# Antibody variants against the ricin B-type lectin domain of a probable alpha-galactosidase A

The target was the ricin B-type lectin domain of probable alpha-galactosidase A from Aspergillus fumigatus.

Target sequence: CSTVIPTGIVFNTASGNCLTDENGERVGFEACRGSETQIWQVSELGYLRPLSRTSHCLTGGSQASVQLCTEQKNQQWAYAITGILKNEHTEMCLTEGTGISQCGFERDSQVFGLPSGVDIKP

Starting Fv, numbered sequentially along the heavy (H:) and light (L:) chains: VH: QVQLQQSGPRLVRPSQTLSLTCAISGDSLSSRGVLASWIRQSPSRGLEWLGRTSFRPTGYDDYAVSVKSRITVNPDTSRNQFTLQLNSVTPEDTALYYCARDDLFSGIAPLVFYYWGQGTLVTVSS VL: QSALTQPASVSGSPGQSITISCTGTSSDVGSLYLVSWYQQHPDKAPKVLLYEVSNRPSGVSSRFSGSKSGNTASLTISGLQAEDQADYHCSSLASSEGTVFGGGTKLTVL

Every structure and binding outcome here came from prediction, not measurement.

## Variant 1: H:G59→H and L:E52→T

This variant paired H:G59→H with L:E52→T, and predicted binding worsened. In CDR-H2, glycine had grazed target S15 and N17, whereas histidine grazed A14. In CDR-L2, glutamate had lightly touched target I9, P115 and S116, whereas threonine lay near T7 and G8.

The antibody also adopted a different pose, so these shifts were not purely local, and neither substitution could be blamed alone. The starting sequence remained the working design.

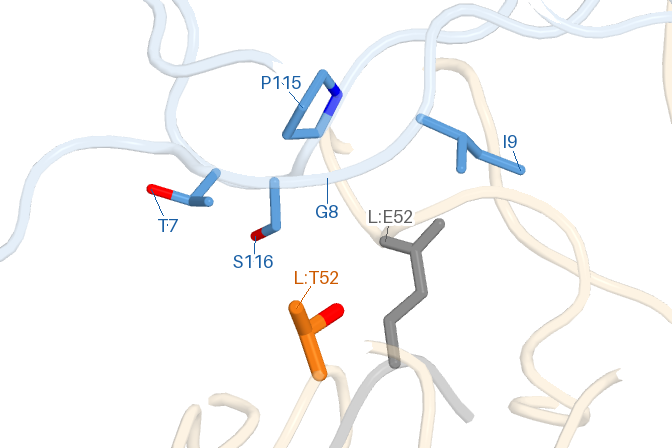
L:E52→T near target T7, G8, I9, P115 and S116, with the old side chain gray, the new one orange and target residues blue. Dashes in these pictures mark polar contacts in a single prediction; only those that persist from model to model count as bonds in the text.

## Variant 2: H:A109→P

The model estimated that H:A109→P boosted binding. This CDR-H3 alanine had scarcely reached target I9 and F11, while proline packed against F11. Proline's ring sits well against aromatic side chains and restricts the backbone, so it may have both improved the fit and steadied the loop. The substitution entered the working design.

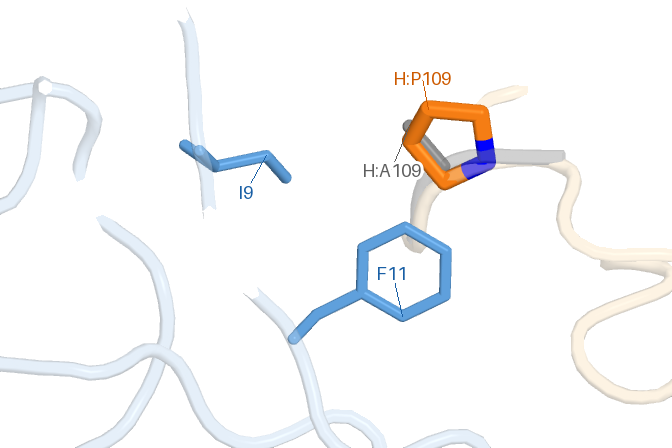
H:A109→P beside target I9 and F11.

## Variant 3: H:T58→D

With H:T58→D, binding held steady in the model. Both CDR-H2 residues made a backbone hydrogen bond to target N17, an interaction that needed no particular side chain. Aspartate also brought a negative charge close to target E96, without an evident net cost. Elsewhere, L:E52 gained packing against target S116, and L:L93 lost it against G34. The substitution was not kept.

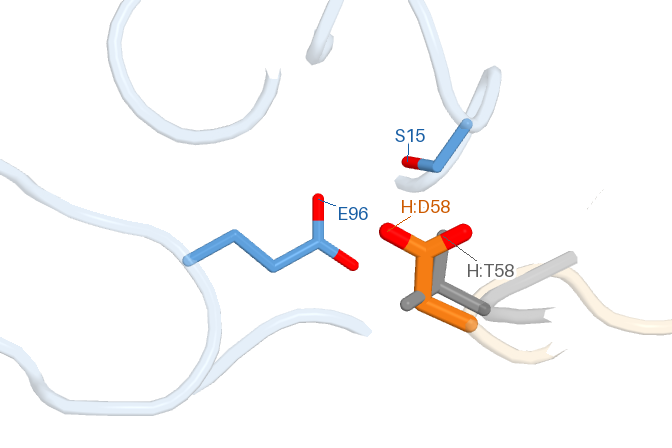
H:T58→D with target S15 and E96.

## Variant 4: H:F105→E

No effect on affinity was predicted for H:F105→E. Phenylalanine and glutamate both only skimmed target T13, suggesting that this CDR-H3 side chain contributed little to the interface. L:E52 picked up packing against target S116, while L:L34 lost its packing with I39. The working design stayed as it was.

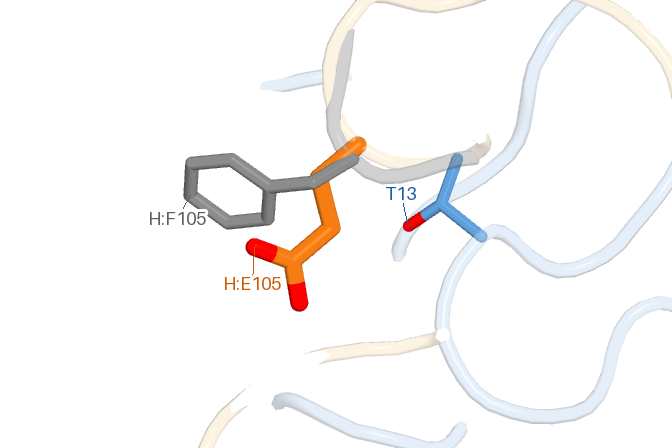
H:F105→E next to target T13.

## Variant 5: H:L104→F

The substitution here was H:L104→F, and computed binding weakened. The CDR-H3 leucine had rested against target F11 and T13. Phenylalanine kept both and extended to A14, S15 and G16, while packing against target I9 passed from H:P110 to H:P109.

The larger ring may have shifted the loop enough to offset its broader contact, although the contacts alone did not explain the decline. Leucine was retained.

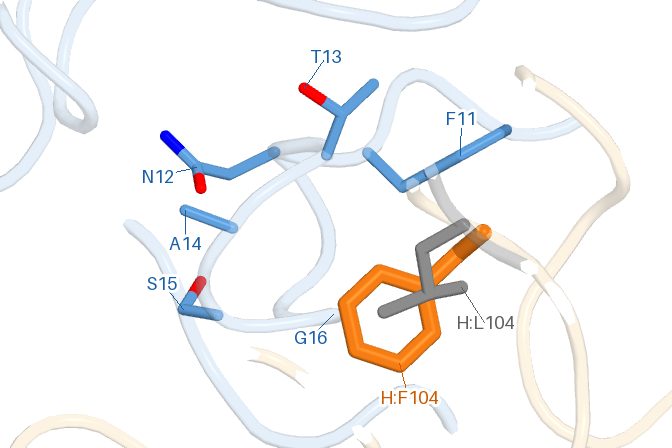
H:L104→F along the target stretch from F11 to G16.

## Variant 6: H:T58→D and H:G107→F

By the model's estimate, H:T58→D with H:G107→F did not change binding. H:D58 preserved the backbone hydrogen bond to target N17. In CDR-H3, glycine had only brushed target F11, but phenylalanine lay against T13, G83, V111, F112 and G113, a largely nonpolar patch suited to an aromatic ring.

Losses elsewhere may have cancelled that gain. L:Y33 and L:L34 stopped packing against target I39, L:E52 traded a hydrogen bond to the S116 backbone for packing, and H:K68 approached the similarly charged target R33. The pair was set aside.

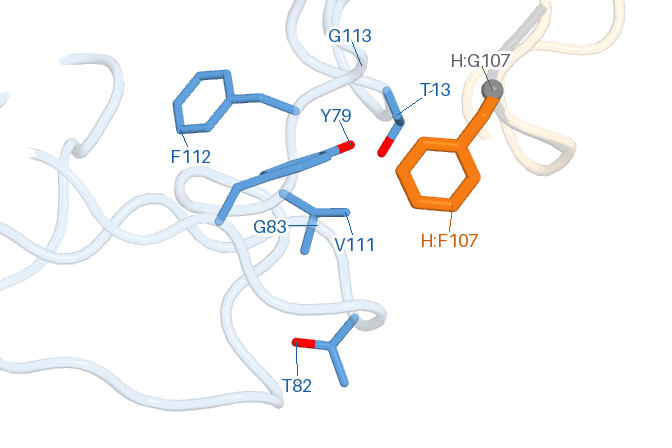
H:G107→F among target T13, G83, V111, F112 and G113.

## Variant 7: L:Y33→L

When L:Y33→L was tried, modelled binding stayed level. The CDR-L1 tyrosine had packed against target T7, I39 and L51, while the smaller leucine just reached T7 and I39. The aromatic ring therefore appeared dispensable.

H:R32 gained a salt bridge with target D108, but H:R52 came near the positive target R33. Hydrogen bonds from L:E52 and L:S95 to the target backbone also disappeared. The working design kept its tyrosine.

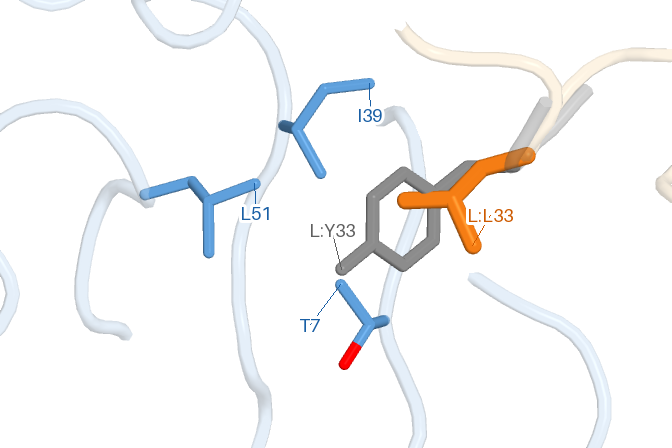
L:Y33→L with target T7, I39 and L51.

## Variant 8: L:G98→S

The expected effect of L:G98→S on affinity was negligible. In CDR-L3, glycine had made glancing contact with target R33, and serine added only a similar touch on C32, with no hydrogen bond to the target. L:L34 lost its packing against target I39. Serine was not carried forward.

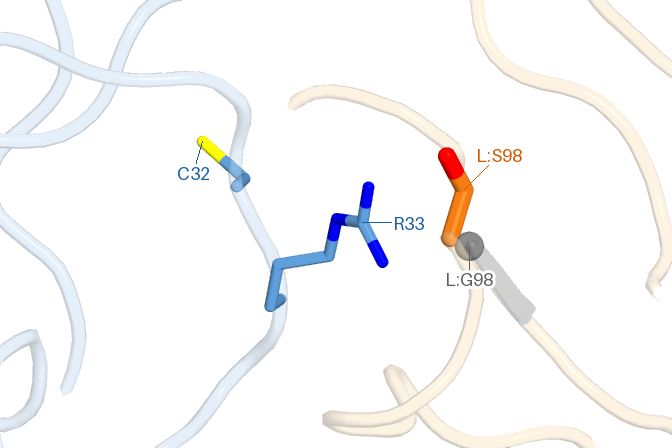
L:G98→S near target C32 and R33.

## Variant 9: H:P109→I

Next came H:P109→I, and predicted binding fell. Isoleucine packed against target I9 as well as proline's partner, F11. H:V34 gained contacts with target A14, S15 and G16, but L:S95 lost its backbone hydrogen bond with R33.

Proline had outperformed both a smaller and a larger nonpolar residue, suggesting that its shape or backbone restraint mattered more than bulk. It stayed in the working design.

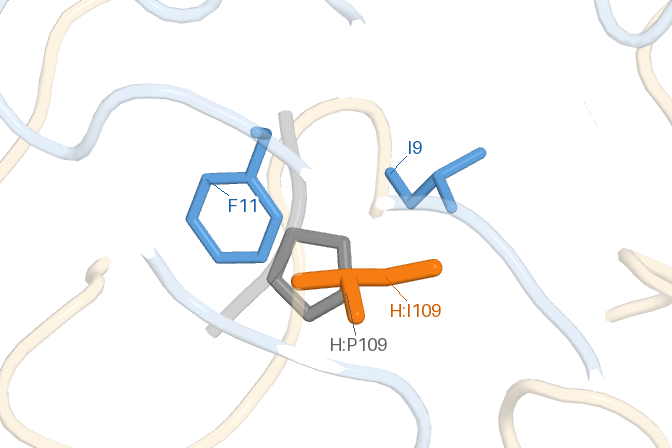
H:P109→I beside target I9 and F11.

## Variant 10: H:T58→D, H:G107→F and L:Y33→L

The model indicated that H:T58→D, H:G107→F and L:Y33→L together strengthened binding. H:F107 again replaced glycine's faint contact with packing across target T13, G83, V111, F112 and G113. H:D58 lost the backbone bond to target N17 and merely grazed S15 and N17. L:L33 gave up tyrosine's packing for light contact with target T7 and I39, and L:E52 lost its hydrogen bonds to S116.

Each substitution had already appeared in a neutral variant. The only difference from variant 6 was L:Y33→L, so the smaller residue perhaps let the phenylalanine's packing pay off, though the contacts did not show how. All three joined the working design.

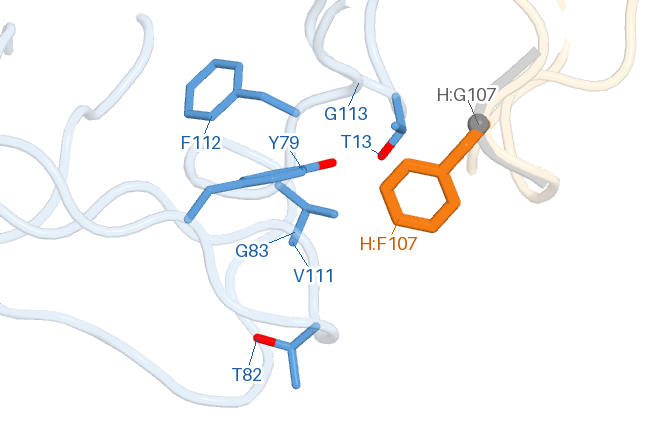
H:G107→F with target T13, Y79, T82, G83 and V111 to G113.

## Variant 11: H:Y60→K and L:A94→D

With H:Y60→K and L:A94→D introduced, computed binding held steady. The CDR-H2 tyrosine had lain against target N17, E30 and A31. Lysine kept the first two contacts and hydrogen-bonded to the F29 backbone. In CDR-L3, aspartate only skirted target R33, as alanine had, forming no salt bridge despite the opposite charges.

L:L33 gained packing against target T7, and L:E52 and L:S95 gained hydrogen bonds to S116 and R33, respectively. These brought no net advantage, and the pair was not adopted.

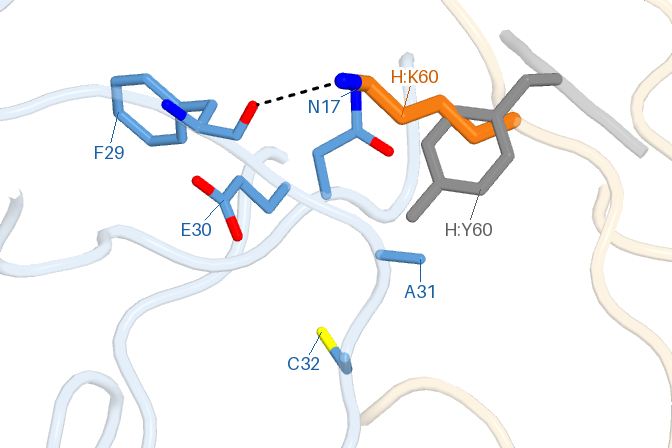
H:Y60→K near target N17, F29, E30 and A31.

## Variant 12: H:Y60→K, L:G30→S and L:A94→D

The predicted effect of H:Y60→K, L:G30→S and L:A94→D on affinity was neutral. Lysine matched tyrosine's packing against target N17, E30 and A31, presumably through its long hydrocarbon stem. The CDR-L1 serine brushed target G34, where glycine had made no lasting contact, and L:D94 remained at the fringe of R33. The added L:L33 and L:E52 contacts recurred, but the working design was unchanged.

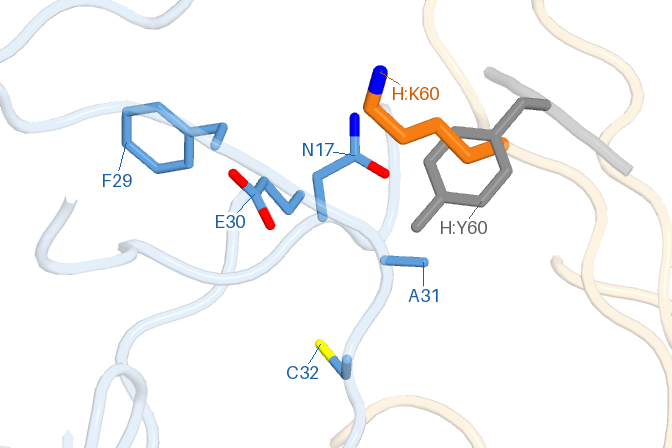
H:Y60→K with target N17 and F29 to C32.

## Variant 13: H:Y60→K and H:F105→A

This variant combined H:Y60→K with H:F105→A, and predicted binding improved slightly. Lysine again preserved the packing against target N17, E30 and A31, while alanine, like phenylalanine, hardly touched T13. L:L33 gained packing against target T7, and L:S95 added a backbone hydrogen bond to R33.

A positive charge near target E30, or the removal of a little-used ring, may have helped, but neither substitution was tested alone. Both were carried forward.

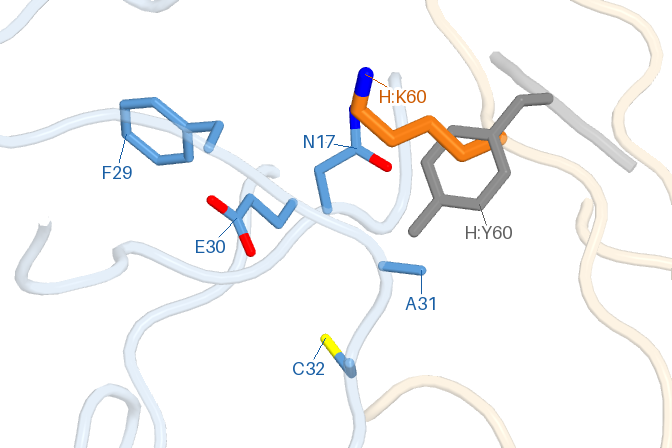
H:Y60→K alongside target N17, E30 and A31.

## Variant 14: H:L104→F

The model estimated that H:L104→F left binding about the same in this background. Phenylalanine again added target A14, S15 and G16 to leucine's contacts with F11 and T13. H:P110 exchanged packing against target I9 for G16, while H:L35 lost its packing against G16 and L:L33 against T7.

As in variant 5, the ring seemed to gain contacts at other residues' expense, although here without a net penalty. Leucine stayed.

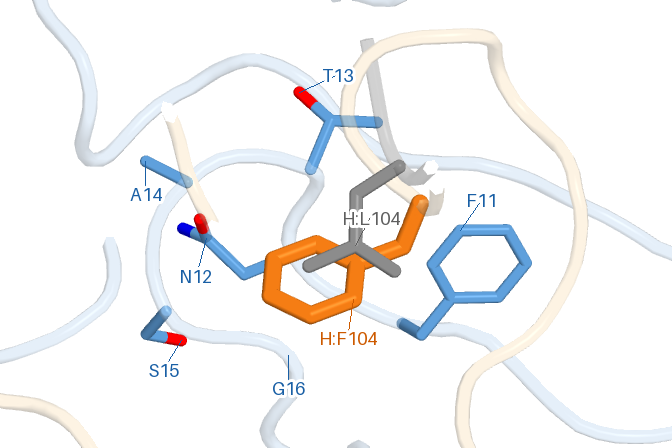
H:L104→F with target F11, T13, A14, S15 and G16.

## The best design

Variant 13 was the best overall, with a confidently modelled interface and far better predicted binding than the start. It carried H:T58→D, H:Y60→K, H:F105→A, H:G107→F, H:A109→P and L:Y33→L.

Final sequence: VH: QVQLQQSGPRLVRPSQTLSLTCAISGDSLSSRGVLASWIRQSPSRGLEWLGRTSFRPDGKDDYAVSVKSRITVNPDTSRNQFTLQLNSVTPEDTALYYCARDDLASFIPPLVFYYWGQGTLVTVSS VL: QSALTQPASVSGSPGQSITISCTGTSSDVGSLLLVSWYQQHPDKAPKVLLYEVSNRPSGVSSRFSGSKSGNTASLTISGLQAEDQADYHCSSLASSEGTVFGGGTKLTVL

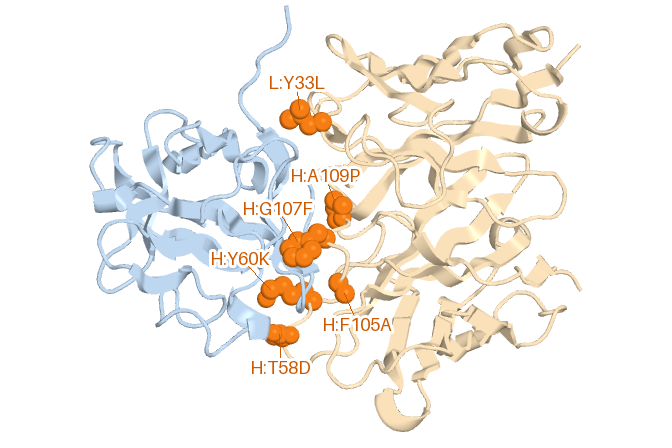
The final complex, with the target pale blue, the binder pale orange and side chains that differ from the start as orange spheres.

## What the predictions favored for this target

The predictions favored a nonpolar CDR-H3 fitted around target I9, F11 and T13. Proline was preferred at H:109, beside H:P110, and leucine sufficed at H:104. Phenylalanine at H:107 reached the target's V111 and F112 patch, but improved the design only in combination with H:D58 and L:L33.

Polar contacts surrounded this core. H:R56 and H:D62 formed salt bridges with target D108 and R33, L:N55 hydrogen-bonded to S116, and the backbone of L:A94 to L:S96 bonded to R33. L:L34 and L:L93 added packing against target I9. Most of these positions were never varied, so their importance was inferred from structure. H:60 accepted tyrosine or lysine against target N17, E30 and A31, and H:105 needed no aromatic ring.

The predictions argued against alanine or isoleucine at H:109, phenylalanine at H:104, and the pairing of H:G59→H with L:E52→T. Extra contacts alone were a poor guide, and substitutions that appeared neutral were worth testing together.